# Shaping a nanobody against a PqqD family protein

The target, a PqqD family protein, offers this nanobody a surface where the edge of a β-sheet lies beside a helix. Hydrophobic side chains fill the space between them, and charged ones ring the patch. The nanobody covers it with CDR3, CDR2 and part of its framework.

Target sequence: MERGTVVITADTVLRRKPDLVASDMGGETVMLDIDSGRYFGLSGVGPHLWDALARDTRVDALVASVREQFDAAPDEDVEHDVMEFLNRLVDKGLVRVVG

Starting nanobody: EVQLVESGGGLVQAGGSLRLFCAASGFTLSNIFMAWLRQAPGKRREWVADIAGDDDTSYADSVKDRFTISRDNAKNTVSLQMNSLKPEDTAIYFCARPRNPNVYYILAFARDYAYWGQGTQVTVSS

Predicted starting complex, target first:
């Protein structure tokens, strides 16, 4: 069903868009999307997720990897924040749903 | 030095509207990335909306179509127009900026922001 925005779940498999040029710049990832001519920046947890998305990866595996690599504050909702971040990448066309 | 000061918060009945302002000093807001986040009692700070240097805007699903972020370069302010307010919108609202604001950022984590205002309280009564 095509109703616009794709809804992702824990079982969704994602992969970053091919052909993006990216560089690590002092702990940030800066990506050039040649099609739009825009530079996109990722900071903190973002570059970690971007690296993991070089291969087909399930959303629940991405959430688990953040829990393993980053200390969460007591009031942080890691799953919510990771899923919101991934939805934003899909919405901007930087990440695609594989399955 | 970089400073951000929020204003415009207050008490409003459900269904009402408020407009928040973020005044910047120590840097010029034109063509840079800025965001609004909020923190409800006992909850984490969560991303609400952002505006990129080219004025492209993004919104959290919970506020989409009710809130509008905008920039006023002449006043060096960013604002958040909040319509159709609900009790769950009750929170302290913060404007924030990443350390290097000159690119499009995709940021969903509060830890990724380097500069914060002190916040302004919004209370929505039922």
């Amino acid at each position: 069903m095509e109703r616009g925005t794709v809804v992702i779940t824990a079982d969704t498999v994602l992969r970053r868009k091919p052909d993006l040029v990216a560089s690590d710049m002092g702990g940030e990832t800066v990506m050039l999307d040649i099609d739009s001519g825009r530079y996109f920046g990722l900071s903190g947890v973002g570059p970690h997720l971007w690296d993991a998305l070089a291969r087909d990866t399930r959303v629940d595996a991405l959430v688990a990897s953040v829990r393993e690599q980053f200390d969460a504050a007591p009031d942080e909702d890691v799953e919510h924040d990771v899923m919101e971040f991934l939805n934003r990448l899909v919405d901007k066309g930087l990440v695609r749903v594989v399955g | 030095e970089v400073q951000l000061v929020e204003s415009g918060g207050g008490l409003v009945q459900a269904g009402g509207s408020l407009r928040l302002f973020c005044a910047a000093s120590g840097f010029t807001l034109s063509n840079i990335f800025m965001a609004w986040l909020r923190q409800a009692p006992g909850k984490r700070r969560e991303w609400v909306a952002d505006i990129a240097g080219d004025d492209d805007t993004s919104y959290a699903d919970s506020v989409k179509d009710r809130f509008t972020i905008s920039r006023d370069n002449a006043k060096n302010t960013v604002s958040l127009q909040m319509n159709s307010l609900k009790p769950e919108d009750t929170a302290i609202y913060f404007c924030a900026r990443p350390r290097n604001p000159n690119v499009y950022y995709i940021l969903a984590f509060a830890r990724d922001y380097a500069y914060w205002g002190q916040g302004t309280q919004v209370t929505v009564s039922s």

Residues are numbered sequentially along each chain, not by an antibody scheme. At the start, binder I106 and F109 rest on the hydrophobic patch, while the CDR3 backbone hydrogen-bonds to target G41. Aspartates in CDR2 pair with target R38, R88 and K92.

All structures and effects on binding described here are computed, and none has been tested by experiment. Each mutant is made from, and compared with, the working design, meaning the best one so far.

## CDR3 along the sheet edge

The binder substitution Y104→I leaves the ranking essentially unchanged and is not kept. Like tyrosine, isoleucine lies against target F40 and shares a backbone hydrogen bond with G41, a bond that needs no particular side chain. Its added contact with target R38 brings no evident benefit.

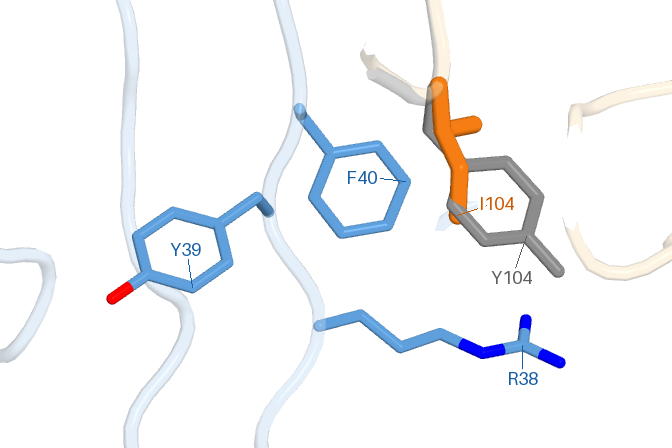
Y104→I near target R38, Y39 and F40, with the old side chain gray, the new one orange and target residues blue. Each close-up shows one of several predicted models, with close polar atoms joined by dashes; some don't hold up in repeat predictions, and the text doesn't count them.

With Y104→Q, predicted affinity is higher, and Q104 enters the working design. The contact with target F40 and the backbone bond to G41 both persist, so the contacts do not explain the gain. A neutral, polar amide may simply suit this spot near the charged rim.

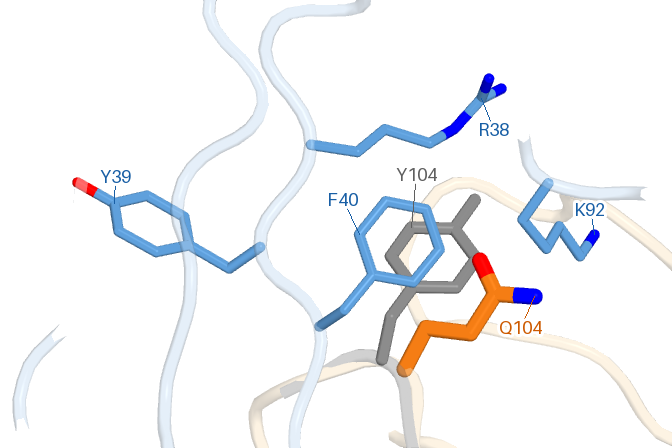
Y104→Q beside target R38, Y39, F40 and K92.

## The acidic loop and the basic rim

R111→K, later in CDR3, ranks lower. In the working design, arginine hydrogen-bonds to the backbone of target D71, in an acidic loop. Lysine forms a salt bridge with target E76 instead, which suggests that positive charge alone cannot replace arginine's reach and hydrogen-bonding geometry.

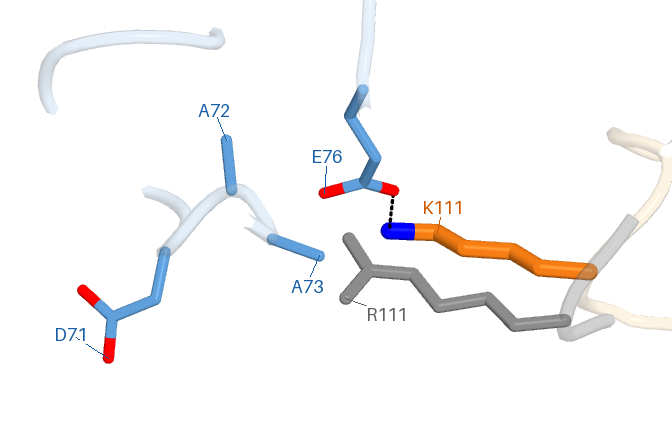
R111→K with target D71, A72, A73 and E76.

R111→N also ranks worse. Asparagine loses the bond to target D71 and finds no lasting partner. It can donate hydrogen bonds, but is probably too short to reach the loop.

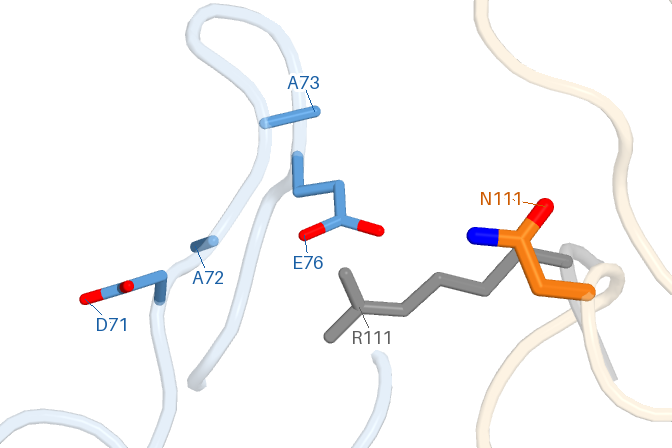
R111→N with target D71, A72, A73 and E76.

In CDR2, S58→W lowers predicted affinity. Serine only grazes target K92, whereas tryptophan spreads across target R3, R88 and D91. More contact need not help: the large ring may shield these charged groups from water without paying back the cost.

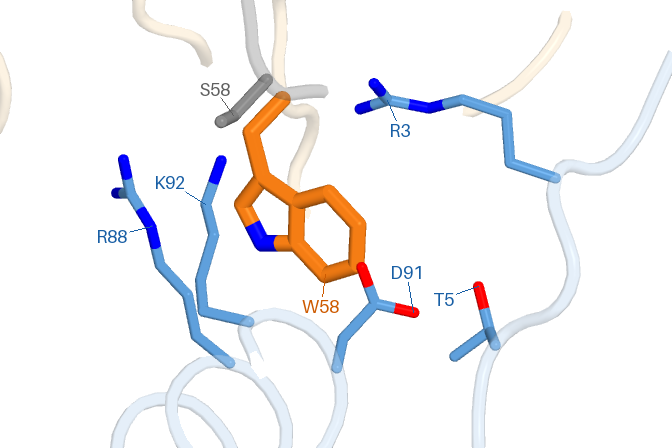
S58→W among target R3, T5, R88, D91 and K92.

Back in CDR3, R111→P ranks below the working design. The bond to target D71 disappears and proline makes no stable contact, although binder F109 picks up target V66. Proline has no hydrogen-bond donor, and its ring may also constrain the loop.

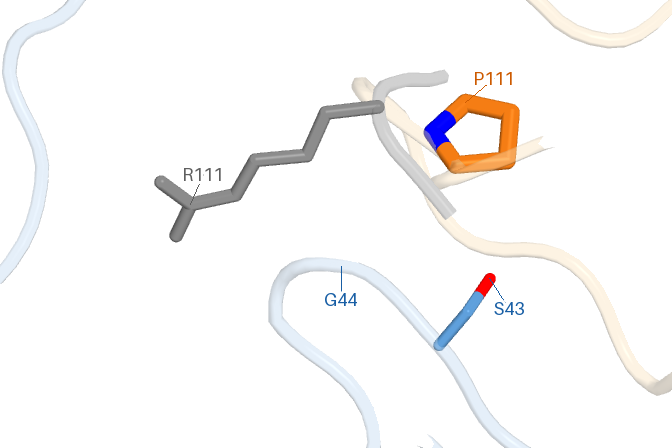
R111→P near target S43 and G44, with the earlier binder superposed on the mutant's pose.

The mutant D50→K + R111→Y ranks far lower. It cannot be placed reliably on the target, so its contacts are unknown. Previously, D50 in CDR2 forms a salt bridge with target R88, and R111 bonds to target D71. Lysine facing R88 would plausibly be repelled, but the two substitutions' effects cannot be separated.

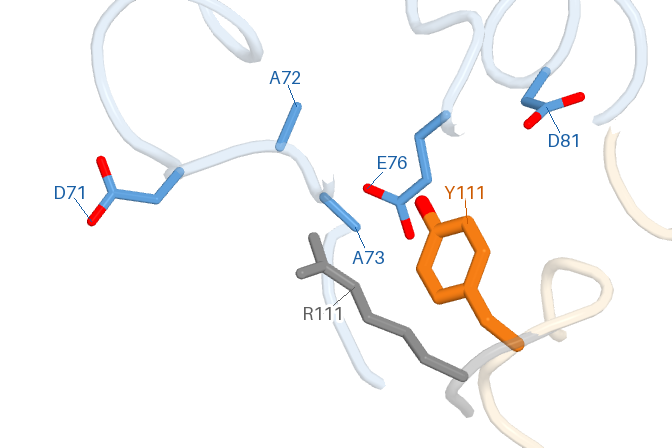
R111→Y near target D71, A72, A73, E76 and D81, with the mutant superposed on the earlier pose.

## CDR3 across the hydrophobic patch and its borders

For V103→M + A108→Y, predicted affinity is far lower. Valine only brushes target Y39, while methionine reaches V30 and G41. Alanine sits against target F85, and tyrosine extends that contact to D81 and E84 on the helix. Binder I106 also gains target L94, and binder D112 bonds to the backbone of target G44. These added contacts do not account for the drop, though either larger side chain might strain the loop's fit.

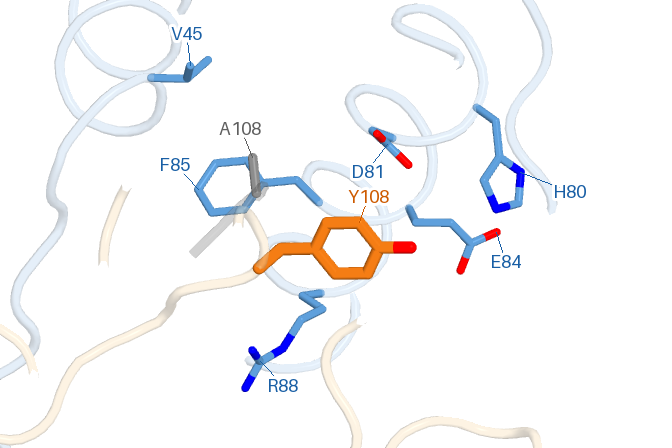
A108→Y with target V45, H80, D81, E84, F85 and R88.

I106→L + D112→R ranks much worse, and its modeled placement is too uncertain to read. In the working design, I106 nestles among target F40, F85, R88, L89 and K92, while D112 lightly meets target S43 and G44. Altered branching at the central position, the charge reversal, or both could be responsible.

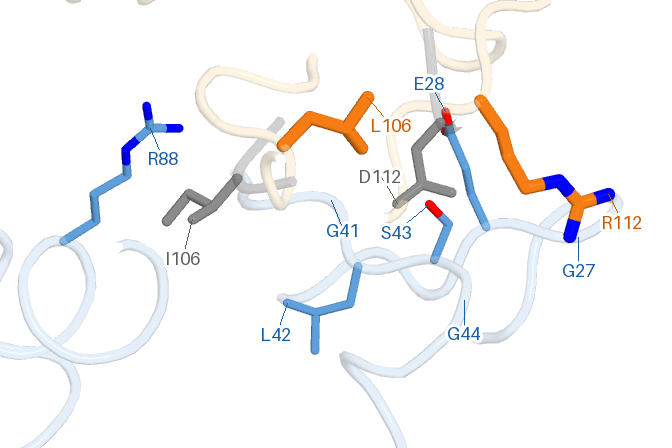
I106→L + D112→R with target E28, G41, L42, S43, G44 and R88.

Predicted affinity falls with F109→L. Phenylalanine lies against target V45, D81 and V82, but leucine retains only D81. The smaller side chain, though still hydrophobic, seems unable to fill the space beside the valines.

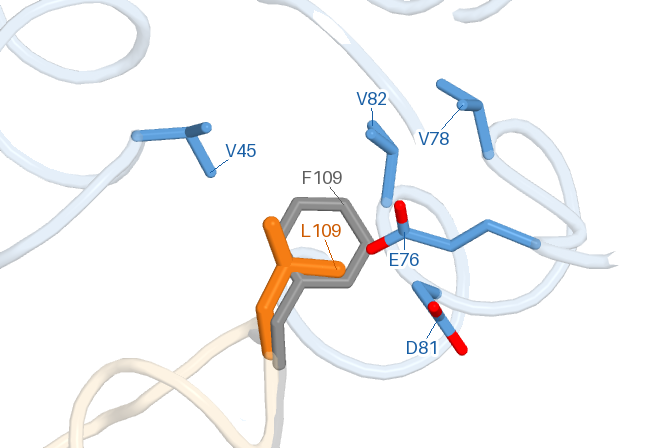
F109→L among target V45, E76, V78, D81 and V82.

R111→I ranks lower. Isoleucine gives up the bond to target D71 for a glancing contact with S43. Every single substitution tried here loses that bond and ranks worse, consistent with a role for arginine in holding the acidic loop.

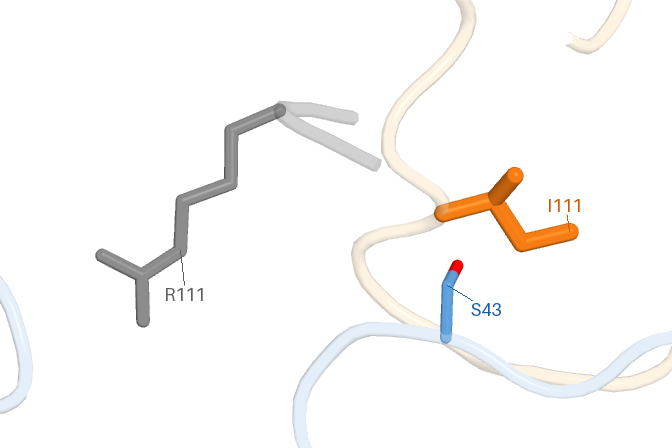
R111→I near target S43, with the earlier binder superposed on the mutant's pose.

## The target loop at S43 and G44

L107→F + D112→E ranks higher, and both substitutions join Q104 in the working design. Leucine's contact with target S43 gives way to a hydrogen bond from the F107 backbone to target R88. Glutamate, one methylene longer than aspartate, turns a marginal approach into hydrogen bonds with target S43 and the G44 backbone.

Elsewhere, binder Q104 gains a hydrogen bond to target K92, binder I106 loses contact with target F40 and K92, and binder D61 comes close to the like-charged target D91. The new bonds may outweigh these costs, but neither substitution can take the credit alone.

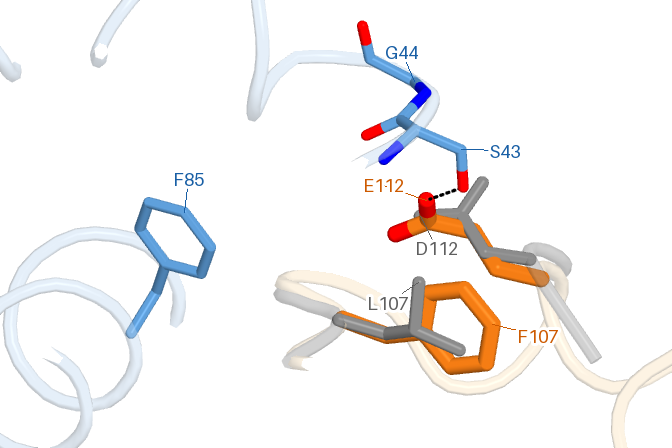
L107→F + D112→E with target S43, G44 and F85.

With E112→T, predicted affinity drops sharply. Threonine still bonds to target S43 but misses the G44 backbone. The bond from binder Q104 to target K92 also goes, as does the contact of binder R44 with target D75, while binder V103 and I106 gain target Y39 and F40, respectively. Glutamate's length and charge may help set the position of the whole loop.

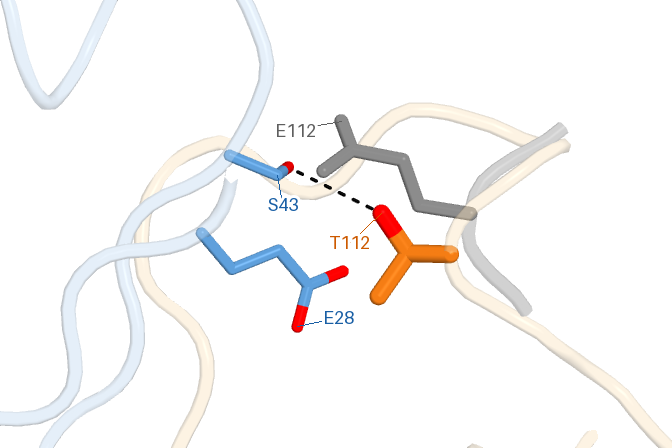
E112→T near target E28 and S43, with the earlier binder superposed on the mutant's pose.

## The target strand from R38 to G41

Y105→N ranks better and is carried forward. Tyrosine hydrogen-bonds to target E28 and leans on E28 and G41, whereas asparagine only skims target G41 and R88. Meanwhile, binder V103 settles against target Y39, binder I106 regains target F40, and binder D61 is no longer close to target D91. The smaller residue may give up its own contacts while letting its neighbors sit better.

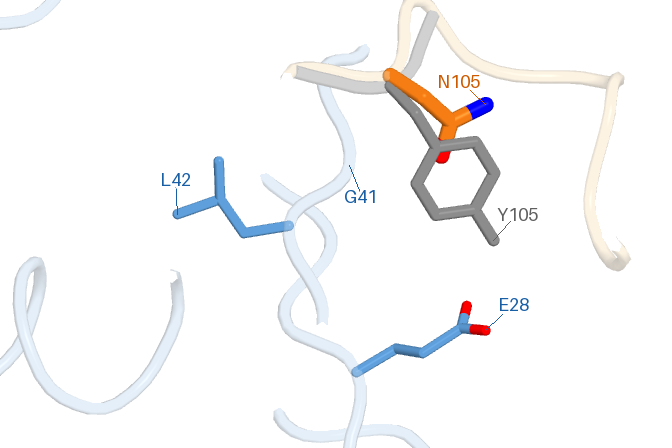
Y105→N beside target E28, G41 and L42.

Q104→E ranks far worse. Glutamate preserves glutamine's contact with target F40 and its backbone bonds to Y39 and G41, and replaces the hydrogen bond to K92 with salt bridges to R38 and K92. However, binder I106 loses its backbone bond to target G41 and its packing against R88, gaining instead a contact with L42 and a backbone bond to R88. Binder F107 reaches target G46, and binder R44 leaves target D75. One possible reading is that another acid near the CDR2 aspartates unsettles the interface more than its salt bridges repay.

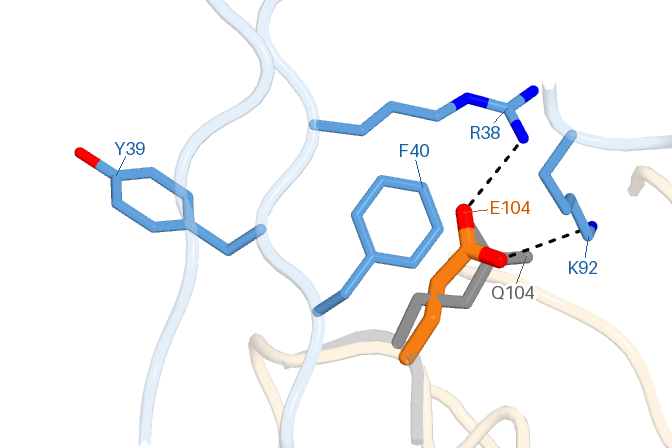
Q104→E with target R38, Y39, F40 and K92.

Q104→E + A110→P likewise gives much lower predicted affinity, so the working design stands. Glutamate makes the same salt bridges, and neither alanine nor proline at binder position 110 engages the target steadily. Binder R44 again loses target D75, and binder F109 loses target E76. Glutamate alone is enough for a large drop, and proline does not rescue it.

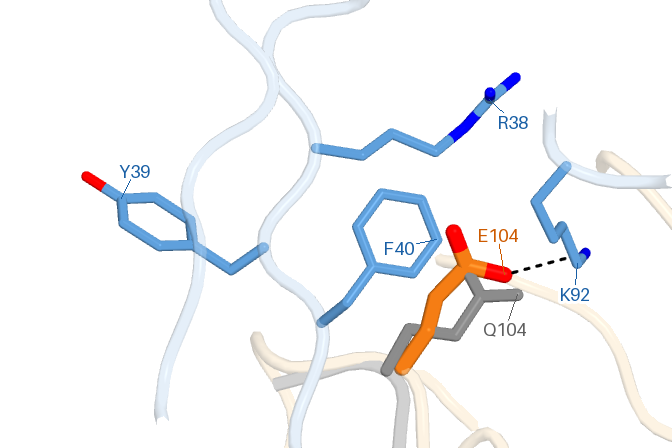
Q104→E in the double mutant, with target R38, Y39, F40 and K92.

## The interface as a whole

The best design carries Y104→Q + Y105→N + L107→F + D112→E. It ranks far higher than the starting nanobody, and its interface is predicted with confidence.

Final nanobody: EVQLVESGGGLVQAGGSLRLFCAASGFTLSNIFMAWLRQAPGKRREWVADIAGDDDTSYADSVKDRFTISRDNAKNTVSLQMNSLKPEDTAIYFCARPRNPNVQNIFAFAREYAYWGQGTQVTVSS

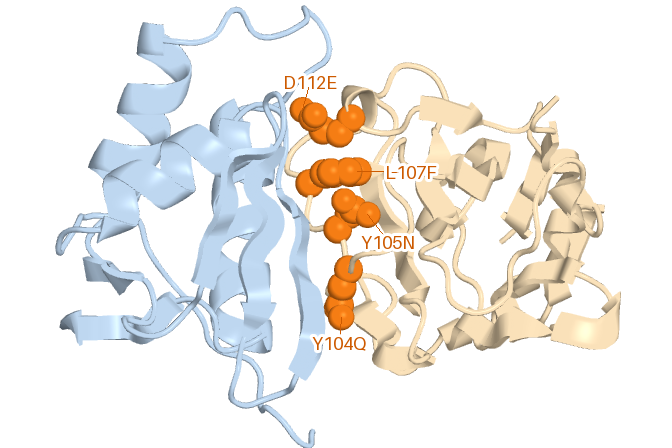
The final complex, with the target pale blue, the binder pale orange and side chains that differ from the start as orange spheres.

The predictions favor a CDR3 that pairs its backbone with target Y39 and G41 while covering the hydrophobic patch. Binder I106 lies against target F40, F85 and L89, A108 against F85, and F109 against V45, where the aromatic ring does better than leucine.

Around this center, the models favor a neutral glutamine at binder position 104, asparagine over tyrosine at 105, and glutamate at 112, alongside F107, to reach target S43. Position 111 prefers arginine, which pairs with target E76 in the final model. At the rim, binder D50, D54 and D56 complement target R88, R38 and K92, and the small S58 bonds to K92. From the framework, R44 meets target D81, and W47 covers target E84 and R88.

The predictions argue against tryptophan at binder position 58, glutamate at 104, threonine at 112 and the tested replacements for R111. Charge reversals at 50 or 112, leucine at 106 and added bulk at 103 and 108 are also suspect, though they appear only in paired substitutions. On this surface, an extra contact or salt bridge is best judged by what happens to the rest of the modeled interface.